Side-chain changes in a nanobody modelled against ribosomal protein bS6

The target was small ribosomal subunit protein bS6 from Chloroflexota, possibly a single domain of it: MVSTNTQIRKYEIVFISNPEITDQEIEELVKIVSKEINDLSGTIIKTDIWGLKKLSYPIKKFREGNYVLIEFDILPSSISQLNKTVESNETIIRSLITKIS

The starting nanobody, numbered sequentially rather than by an antibody scheme, was: QVQLQESGGGLVQAGGSLRLSCAASGSDFPFEIMGWYRQAPGKLRELVAAILSFGGARYADSVKGRFTISRDNAKNTVYLQMNSLKAEDTAVYYCNALSFGDKNPGTYWGQGTQVTVSS

Structure prediction before any mutation:
Amino acid sequence: MVSTNTQIRKYEIVFISNPEITDQEIEELVKIVSKEINDLSGTIIKTDIWGLKKLSYPIKKFREGNYVLIEFDILPSSISQLNKTVESNETIIRSLITKIS
Amino acid sequence: QVQLQESGGGLVQAGGSLRLSCAASGSDFPFEIMGWYRQAPGKLRELVAAILSFGGARYADSVKGRFTISRDNAKNTVYLQMNSLKAEDTAVYYCNALSFGDKNPGTYWGQGTQVTVSS
């Protein structure tokens, strides 16, 4: 079956945030990203806060980061705006959105 | 260029075990996240398990306690030990690897390996 941009698809976002933020700040970051997904008419399926972990190599001089994974459904046409919002957040040091289905 | 190759799939009786392997090539650093997804006929691809380069593993609820993900960073290889297999585990299993680095950023997928669990 050929997927099109007019059909909801499953995605995941993994983002890595500044290692110096608190657990409460991590939860606020999750709320911000989840709200953007919802505002773009997406649906959150699962949220995994992995916590503070070492990085394979430095990102913006950090050698650790707070990992969050969010699984969600959204129209593919909305991914560009979601990515823009995530990339504009100064606390998120890196992110990657993967199309799962 | 990054390439991922799965192996270890096959036919197994319910209650049996299989071990999947996925070797990644084309990166000088361990991938930040490696994982296994599966897709059964007529269903969407779903997460089975994922593992960070330096600890931390996550599992789908349906496989917790039966499957174990592990990795060998020196070989850039991820493994999935699948025990107590059930018919509903039948699917094509895909490995993936996520790179957040500047050199080869993005998500990379293997070609998939078939796992078939007979009752």

Binding was never measured, and every structure and outcome described here came from computational prediction.

The first variant, S53N/F100Y, was a poorer predicted binder than the starting sequence. In CDR2, Asn53 gained hydrogen bonds to the target's Tyr67 and Lys54 backbone. In CDR3, Phe100 had lain against target Val14, Ile16, Arg94, Ser95 and Leu96, and tyrosine kept all but Val14. The binder also shifted, losing the hydrogen bond from its Tyr37 to target Glu12, so the new bonds may not have repaid the disturbance.

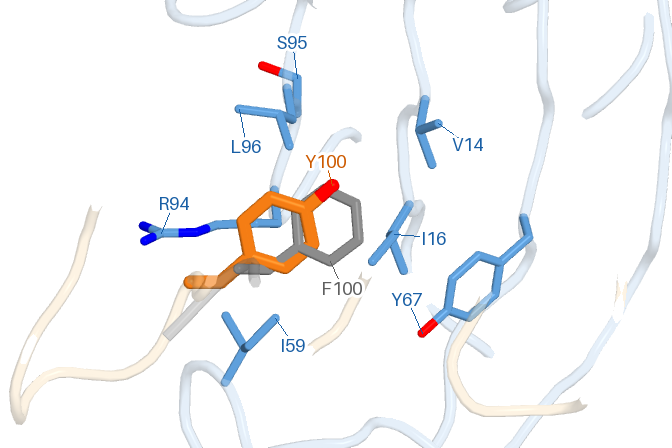
F100Y near target Val14, Ile16 and Leu96, with the old side chain gray, the new one orange and target residues blue. In every panel, a dashed line is a polar contact in that particular model; the description keeps to bonds found in a majority of the models.

With E32L/S99L, predicted affinity fell sharply. Glu32 in CDR1 had rested against target Ser56, while Ser99 in CDR3 had only grazed target Leu96. The model could not place this variant with confidence, leaving no contacts to explain the loss.

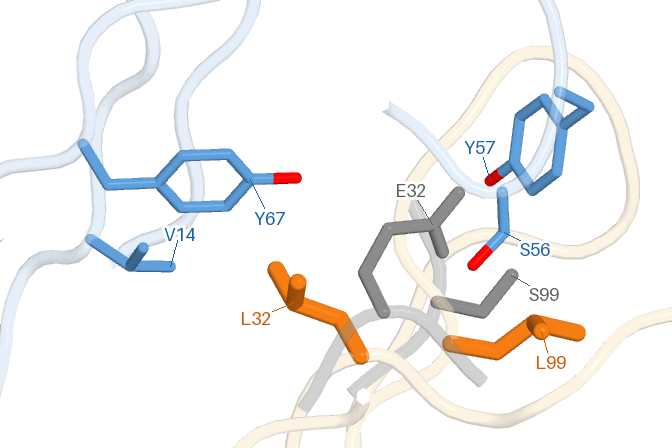
E32L and S99L, with target Val14, Ser56, Tyr57 and Tyr67.

G56Q/F100I was predicted to impair binding. Gln56 in CDR2 reached target Trp50 and hydrogen-bonded to target Lys53, which glycine had hardly touched. The binder's Ile100 kept the backbone hydrogen bond to target Arg94 but lost Ser95 and Leu96, suggesting that a branched side chain covered this patch less fully than a flat ring.

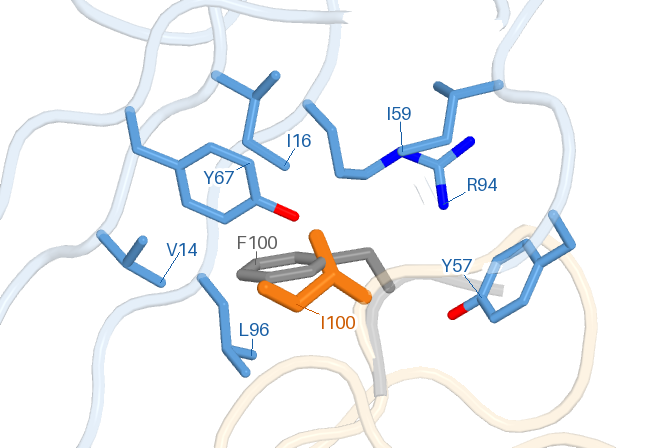
F100I among target Val14, Ile16, Arg94 and Leu96.

Computed binding went down steeply for E32F/G106W. Phe32 left target Ser56 for Val14, Ile16 and Leu96, the nonpolar surface used by the binder's Phe100, while Trp106 in CDR3 found no stable partner. Phe100 lost Val14 and its backbone bond to target Arg94, and the binder's Asp102 lost its salt bridge to that arginine. The new ring may have competed with CDR3 for the same site.

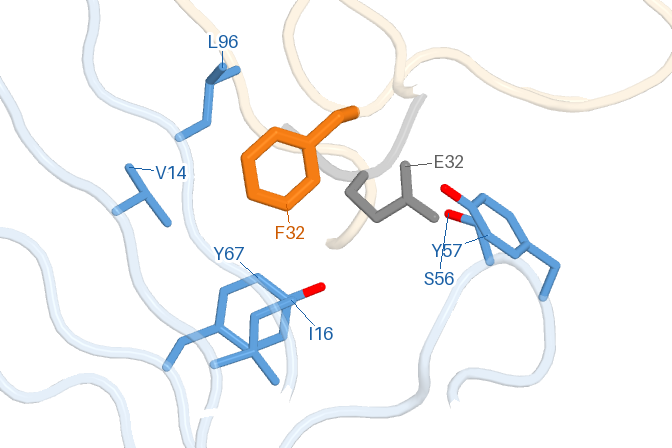
E32F, with target Val14, Ile16, Ser56 and Leu96.

Predicted affinity fell with P30Y/S99M. The backbone of Pro30 in CDR1 had hydrogen-bonded to target Ser56, whereas Tyr30 only leaned against it. Met99, like the serine it replaced, scarcely reached target Leu96, so the added bulk brought no evident return.

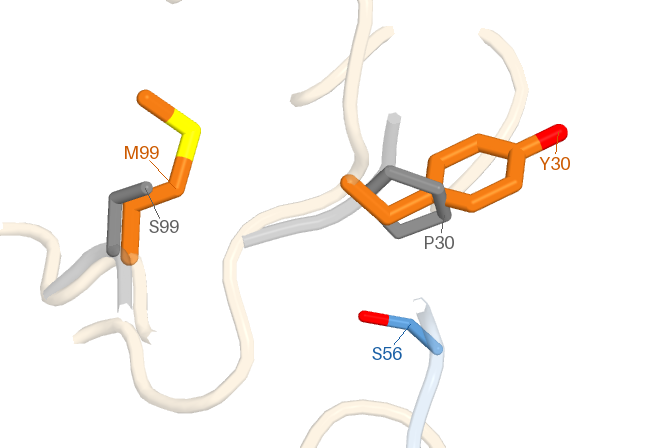
P30Y and S99M, with target Ser56.

P30K/S99N/G101F was a much poorer predicted binder. Lys30 also lacked the backbone bond to target Ser56, and Asn99 stayed at the margin. Phe101 in CDR3 met target Tyr57, but the binder moved, its Phe29 lost that same tyrosine, and its Tyr37 lost the bond to target Glu12. The rearrangement could not be traced to any single change.

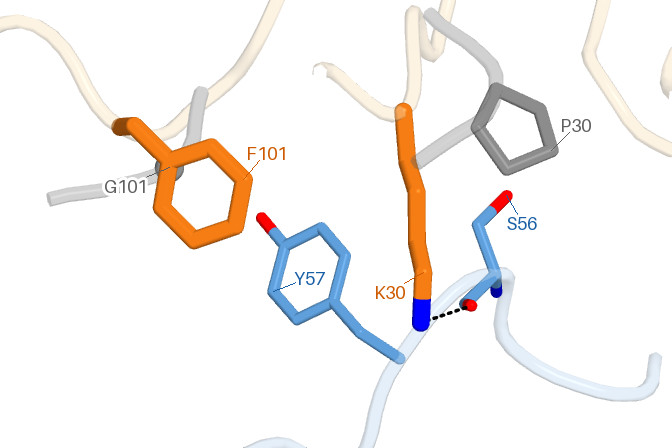
P30K and G101F near target Ser56 and Tyr57, with the old binder superimposed on the new pose.

For G101I/T107F, computed binding went down. Ile101 added packing and a backbone hydrogen bond at target Tyr57. Further along CDR3, Phe107 covered target Leu96 and Thr98 but could not replace the hydrogen bond that Thr107 had made to Thr98. Losing that hydroxyl may have mattered, as may the loss of contact between the binder's Ile33 and target Tyr67.

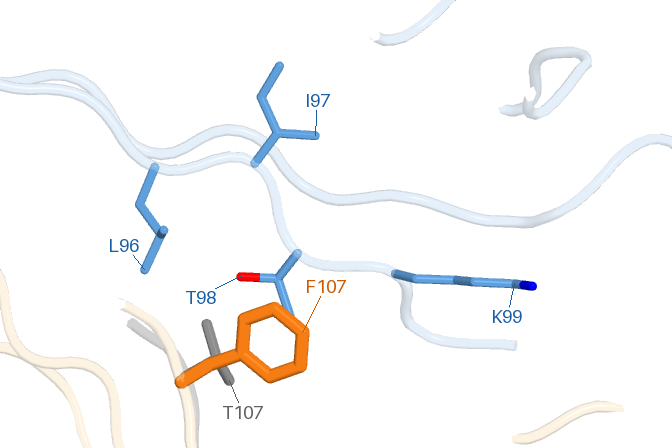
T107F beside target Leu96 and Thr98.

E32D/L98K was predicted to improve binding and became the parent sequence. The shorter Asp32 hydrogen-bonded to target Ser56, where glutamate had only packed, although the binder's Pro30 lost its own bond there. In CDR3, Lys98 retained leucine's contacts with target Val14 and Leu96 and added a salt bridge to target Glu12. Lysine plausibly suited this spot because its hydrocarbon stem could lie on nonpolar residues while its charged tip reached the acid, though either change could have supplied the gain.

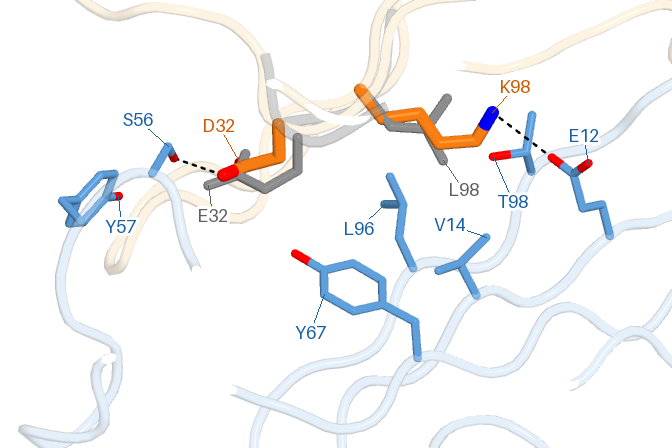
L98K and E32D, with target Glu12, Val14, Ser56 and Leu96.

Against this new parent sequence, L52Y/F100S caused a large fall in predicted affinity. Leu52 in CDR2 had touched target Trp50, Lys53 and Tyr67. Tyrosine kept Trp50 and reached Glu12, Val14 and Leu69 as the binder changed position. Ser100 bonded to the backbone of target Ser95 but gave up Val14, Ile16 and Arg94, and the binder's Asp32 moved from target Ser56 to Arg94. Removing the Phe100 ring probably cost the interface an anchor.

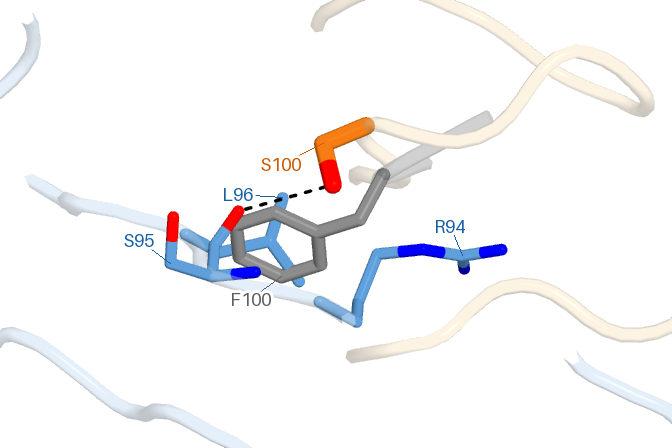
F100S near target Arg94, Ser95 and Leu96, with the old binder overlaid on the new pose.

Predicted affinity rose with F54Y/P105F, and both changes were carried forward. Tyr54 in CDR2 stayed against target Lys54 and Leu55 while giving up Ser56. Pro105 in CDR3 had made no lasting contact, but Phe105 settled onto target Arg94 and Leu96. An aromatic ring can lie well along arginine and leucine side chains, making this the likelier source of the gain, although it was not tested alone.

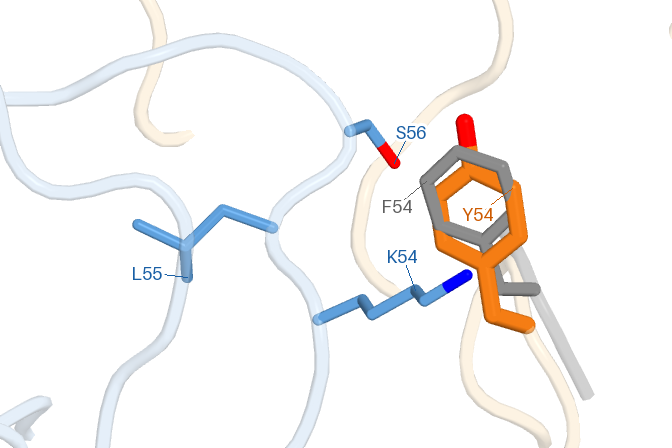
F54Y beside target Lys54, Leu55 and Ser56.

F29L/R58Y left computed binding about the same, and the parent sequence was kept. Position 29 in CDR1 contributed little with either side chain. In CDR2, Tyr58 gave up arginine's salt bridge to target Asp48 and its bond to the Ile49 backbone, but stayed on target Trp50 and gained a hydrogen bond to target Lys53. The exchanges may have roughly cancelled.

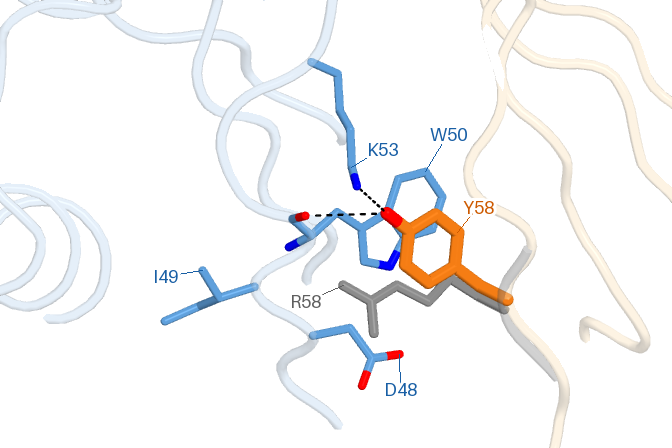
R58Y, with target Asp48, Ile49, Trp50 and Lys53.

D32F/F100Y was predicted to impair binding severely. Phe32 lost aspartate's hydrogen bond to target Ser56 and found no consistent replacement, while the neighbouring Ile33 came away from target Val14 and Trp50. Tyr100 preserved the contacts of phenylalanine. This pointed toward position 32, where every nonpolar replacement so far had accompanied a large predicted loss.

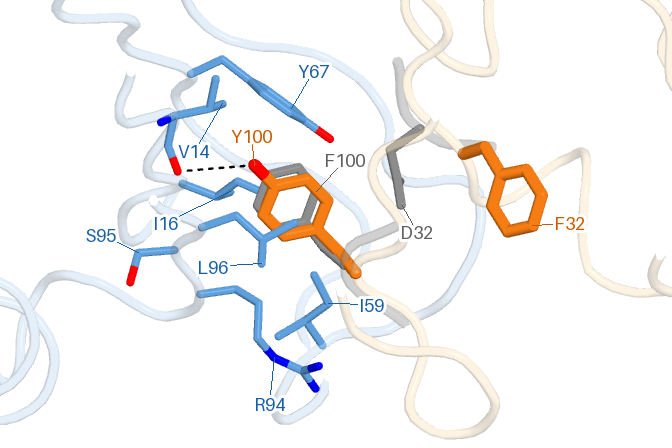
F100Y and D32F, with target Val14, Ile16, Arg94 and Leu96.

Predicted affinity was essentially unchanged by P30I/F31N, which was not retained. Both CDR1 positions only brushed target Ser56 before and after, with Ile30 also skimming target Tyr57. Their place at the rim probably explained the tolerance, especially as Pro30 had already lost its hydrogen bond.

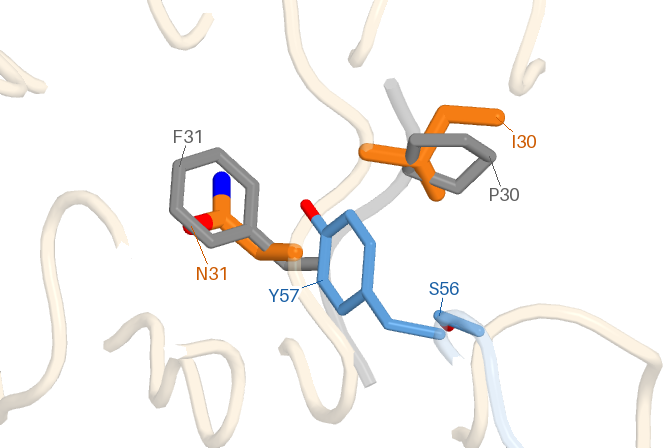
P30I and F31N near target Ser56 and Tyr57.

S53Y/R58H/G101S was a better predicted binder and became the parent sequence. Tyr53 packed against target Ser56, replacing a hydrogen bond that serine had formed in the previous parent. His58 stayed on target Trp50 without arginine's salt bridge or bonds to the target backbone, suggesting that these were dispensable. The binder's Ser101 gained packing and a backbone hydrogen bond at target Tyr57. Isoleucine had done likewise in a poorer predicted binder, so those contacts alone did not establish the cause.

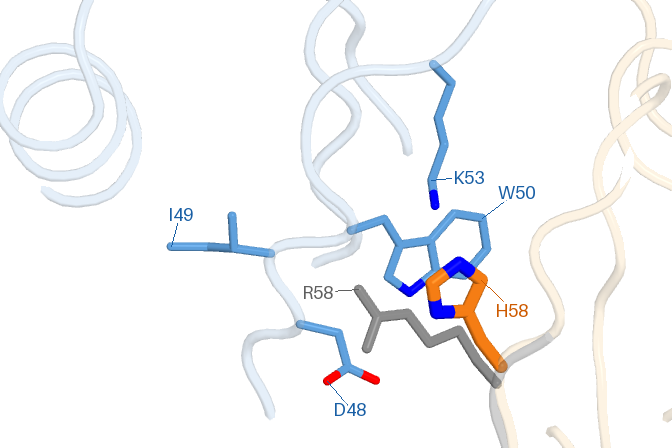
R58H, with target Asp48, Ile49, Trp50 and Lys53.

With G56W/K98H, computed binding held about level, and the parent sequence remained. Trp56 added contact with target Trp50 and Lys53, although the binder's Ile33 lost Trp50. His98 hydrogen-bonded to target Glu12 in place of the salt bridge and exchanged target Val14 for Thr98. Either histidine was an adequate partner for the acid, or the new tryptophan offset a loss.

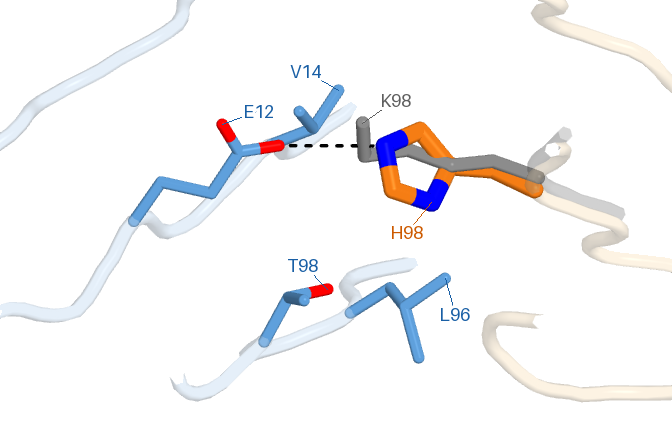
K98H among target Glu12, Val14, Leu96 and Thr98.

Predicted affinity fell for H58N/K98R, so neither change was kept. Asn58 still touched target Trp50, but without a ring to lay against it. Arg98 preserved the salt bridge to target Glu12 yet lost Val14, while the binder's Ile33 and Trp109 lost target Tyr67 and Thr98, respectively. The bulkier charged group may have fitted less neatly than lysine's.

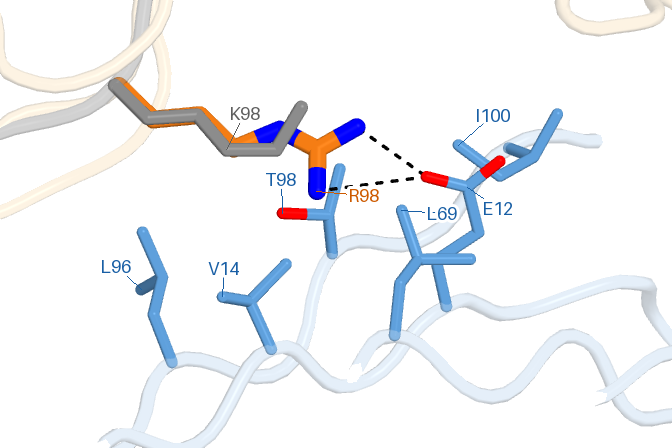
K98R, with target Glu12, Val14, Leu96 and Thr98.

The best design overall combined E32D/S53Y/F54Y/R58H/L98K/G101S/P105F and was a far better predicted binder than the start, with a confidently modelled interface. Its sequence was: QVQLQESGGGLVQAGGSLRLSCAASGSDFPFDIMGWYRQAPGKLRELVAAILYYGGAHYADSVKGRFTISRDNAKNTVYLQMNSLKAEDTAVYYCNAKSFSDKNFGTYWGQGTQVTVSS

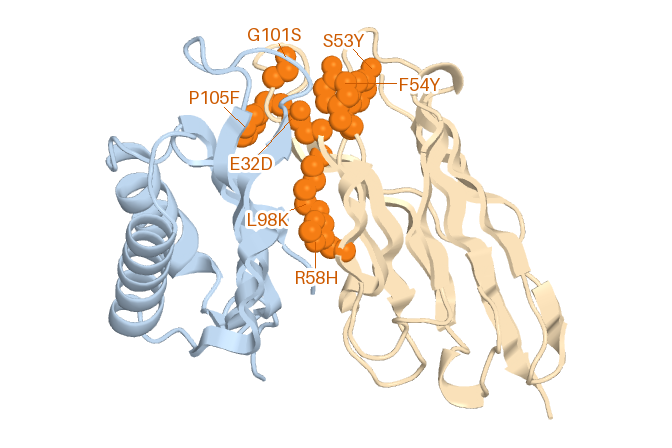
The whole final complex, with the target pale blue, the binder pale orange and side chains that differ from the start as orange spheres.

Taken together, the predictions favored covering the target's nonpolar strand surface at Val14, Ile16 and Leu96 while satisfying the polar groups around it. On the binder, that meant phenylalanine at 100, a second ring at 105 against target Arg94 and Leu96, and lysine, or possibly histidine, at 98 facing target Glu12. The binder's Asp102 paired with target Arg94, and its Thr107 hydrogen-bonded to target Thr98. Framework residues contributed too, with Tyr37 bonding to target Glu12, Arg45 making a backbone bond to target Lys10, and both joining Trp109 against target Ile100.

Around the target's Leu55 to Tyr57 loop, the favored binder residues were a short acid at 32, tyrosines at 53 and 54, and serine at 101. Target Trp50 was met by the binder's Ile33, Ala50, Leu52 and a ring at 58. The predictions argued against nonpolar residues at binder position 32, replacing Phe100, and enlarging Ser99, and they showed no net benefit from large nonpolar groups at 101, 106 or 107. Because changes always came in combination, these preferences remained inferences, best supported where several variants agreed, as at positions 32 and 100.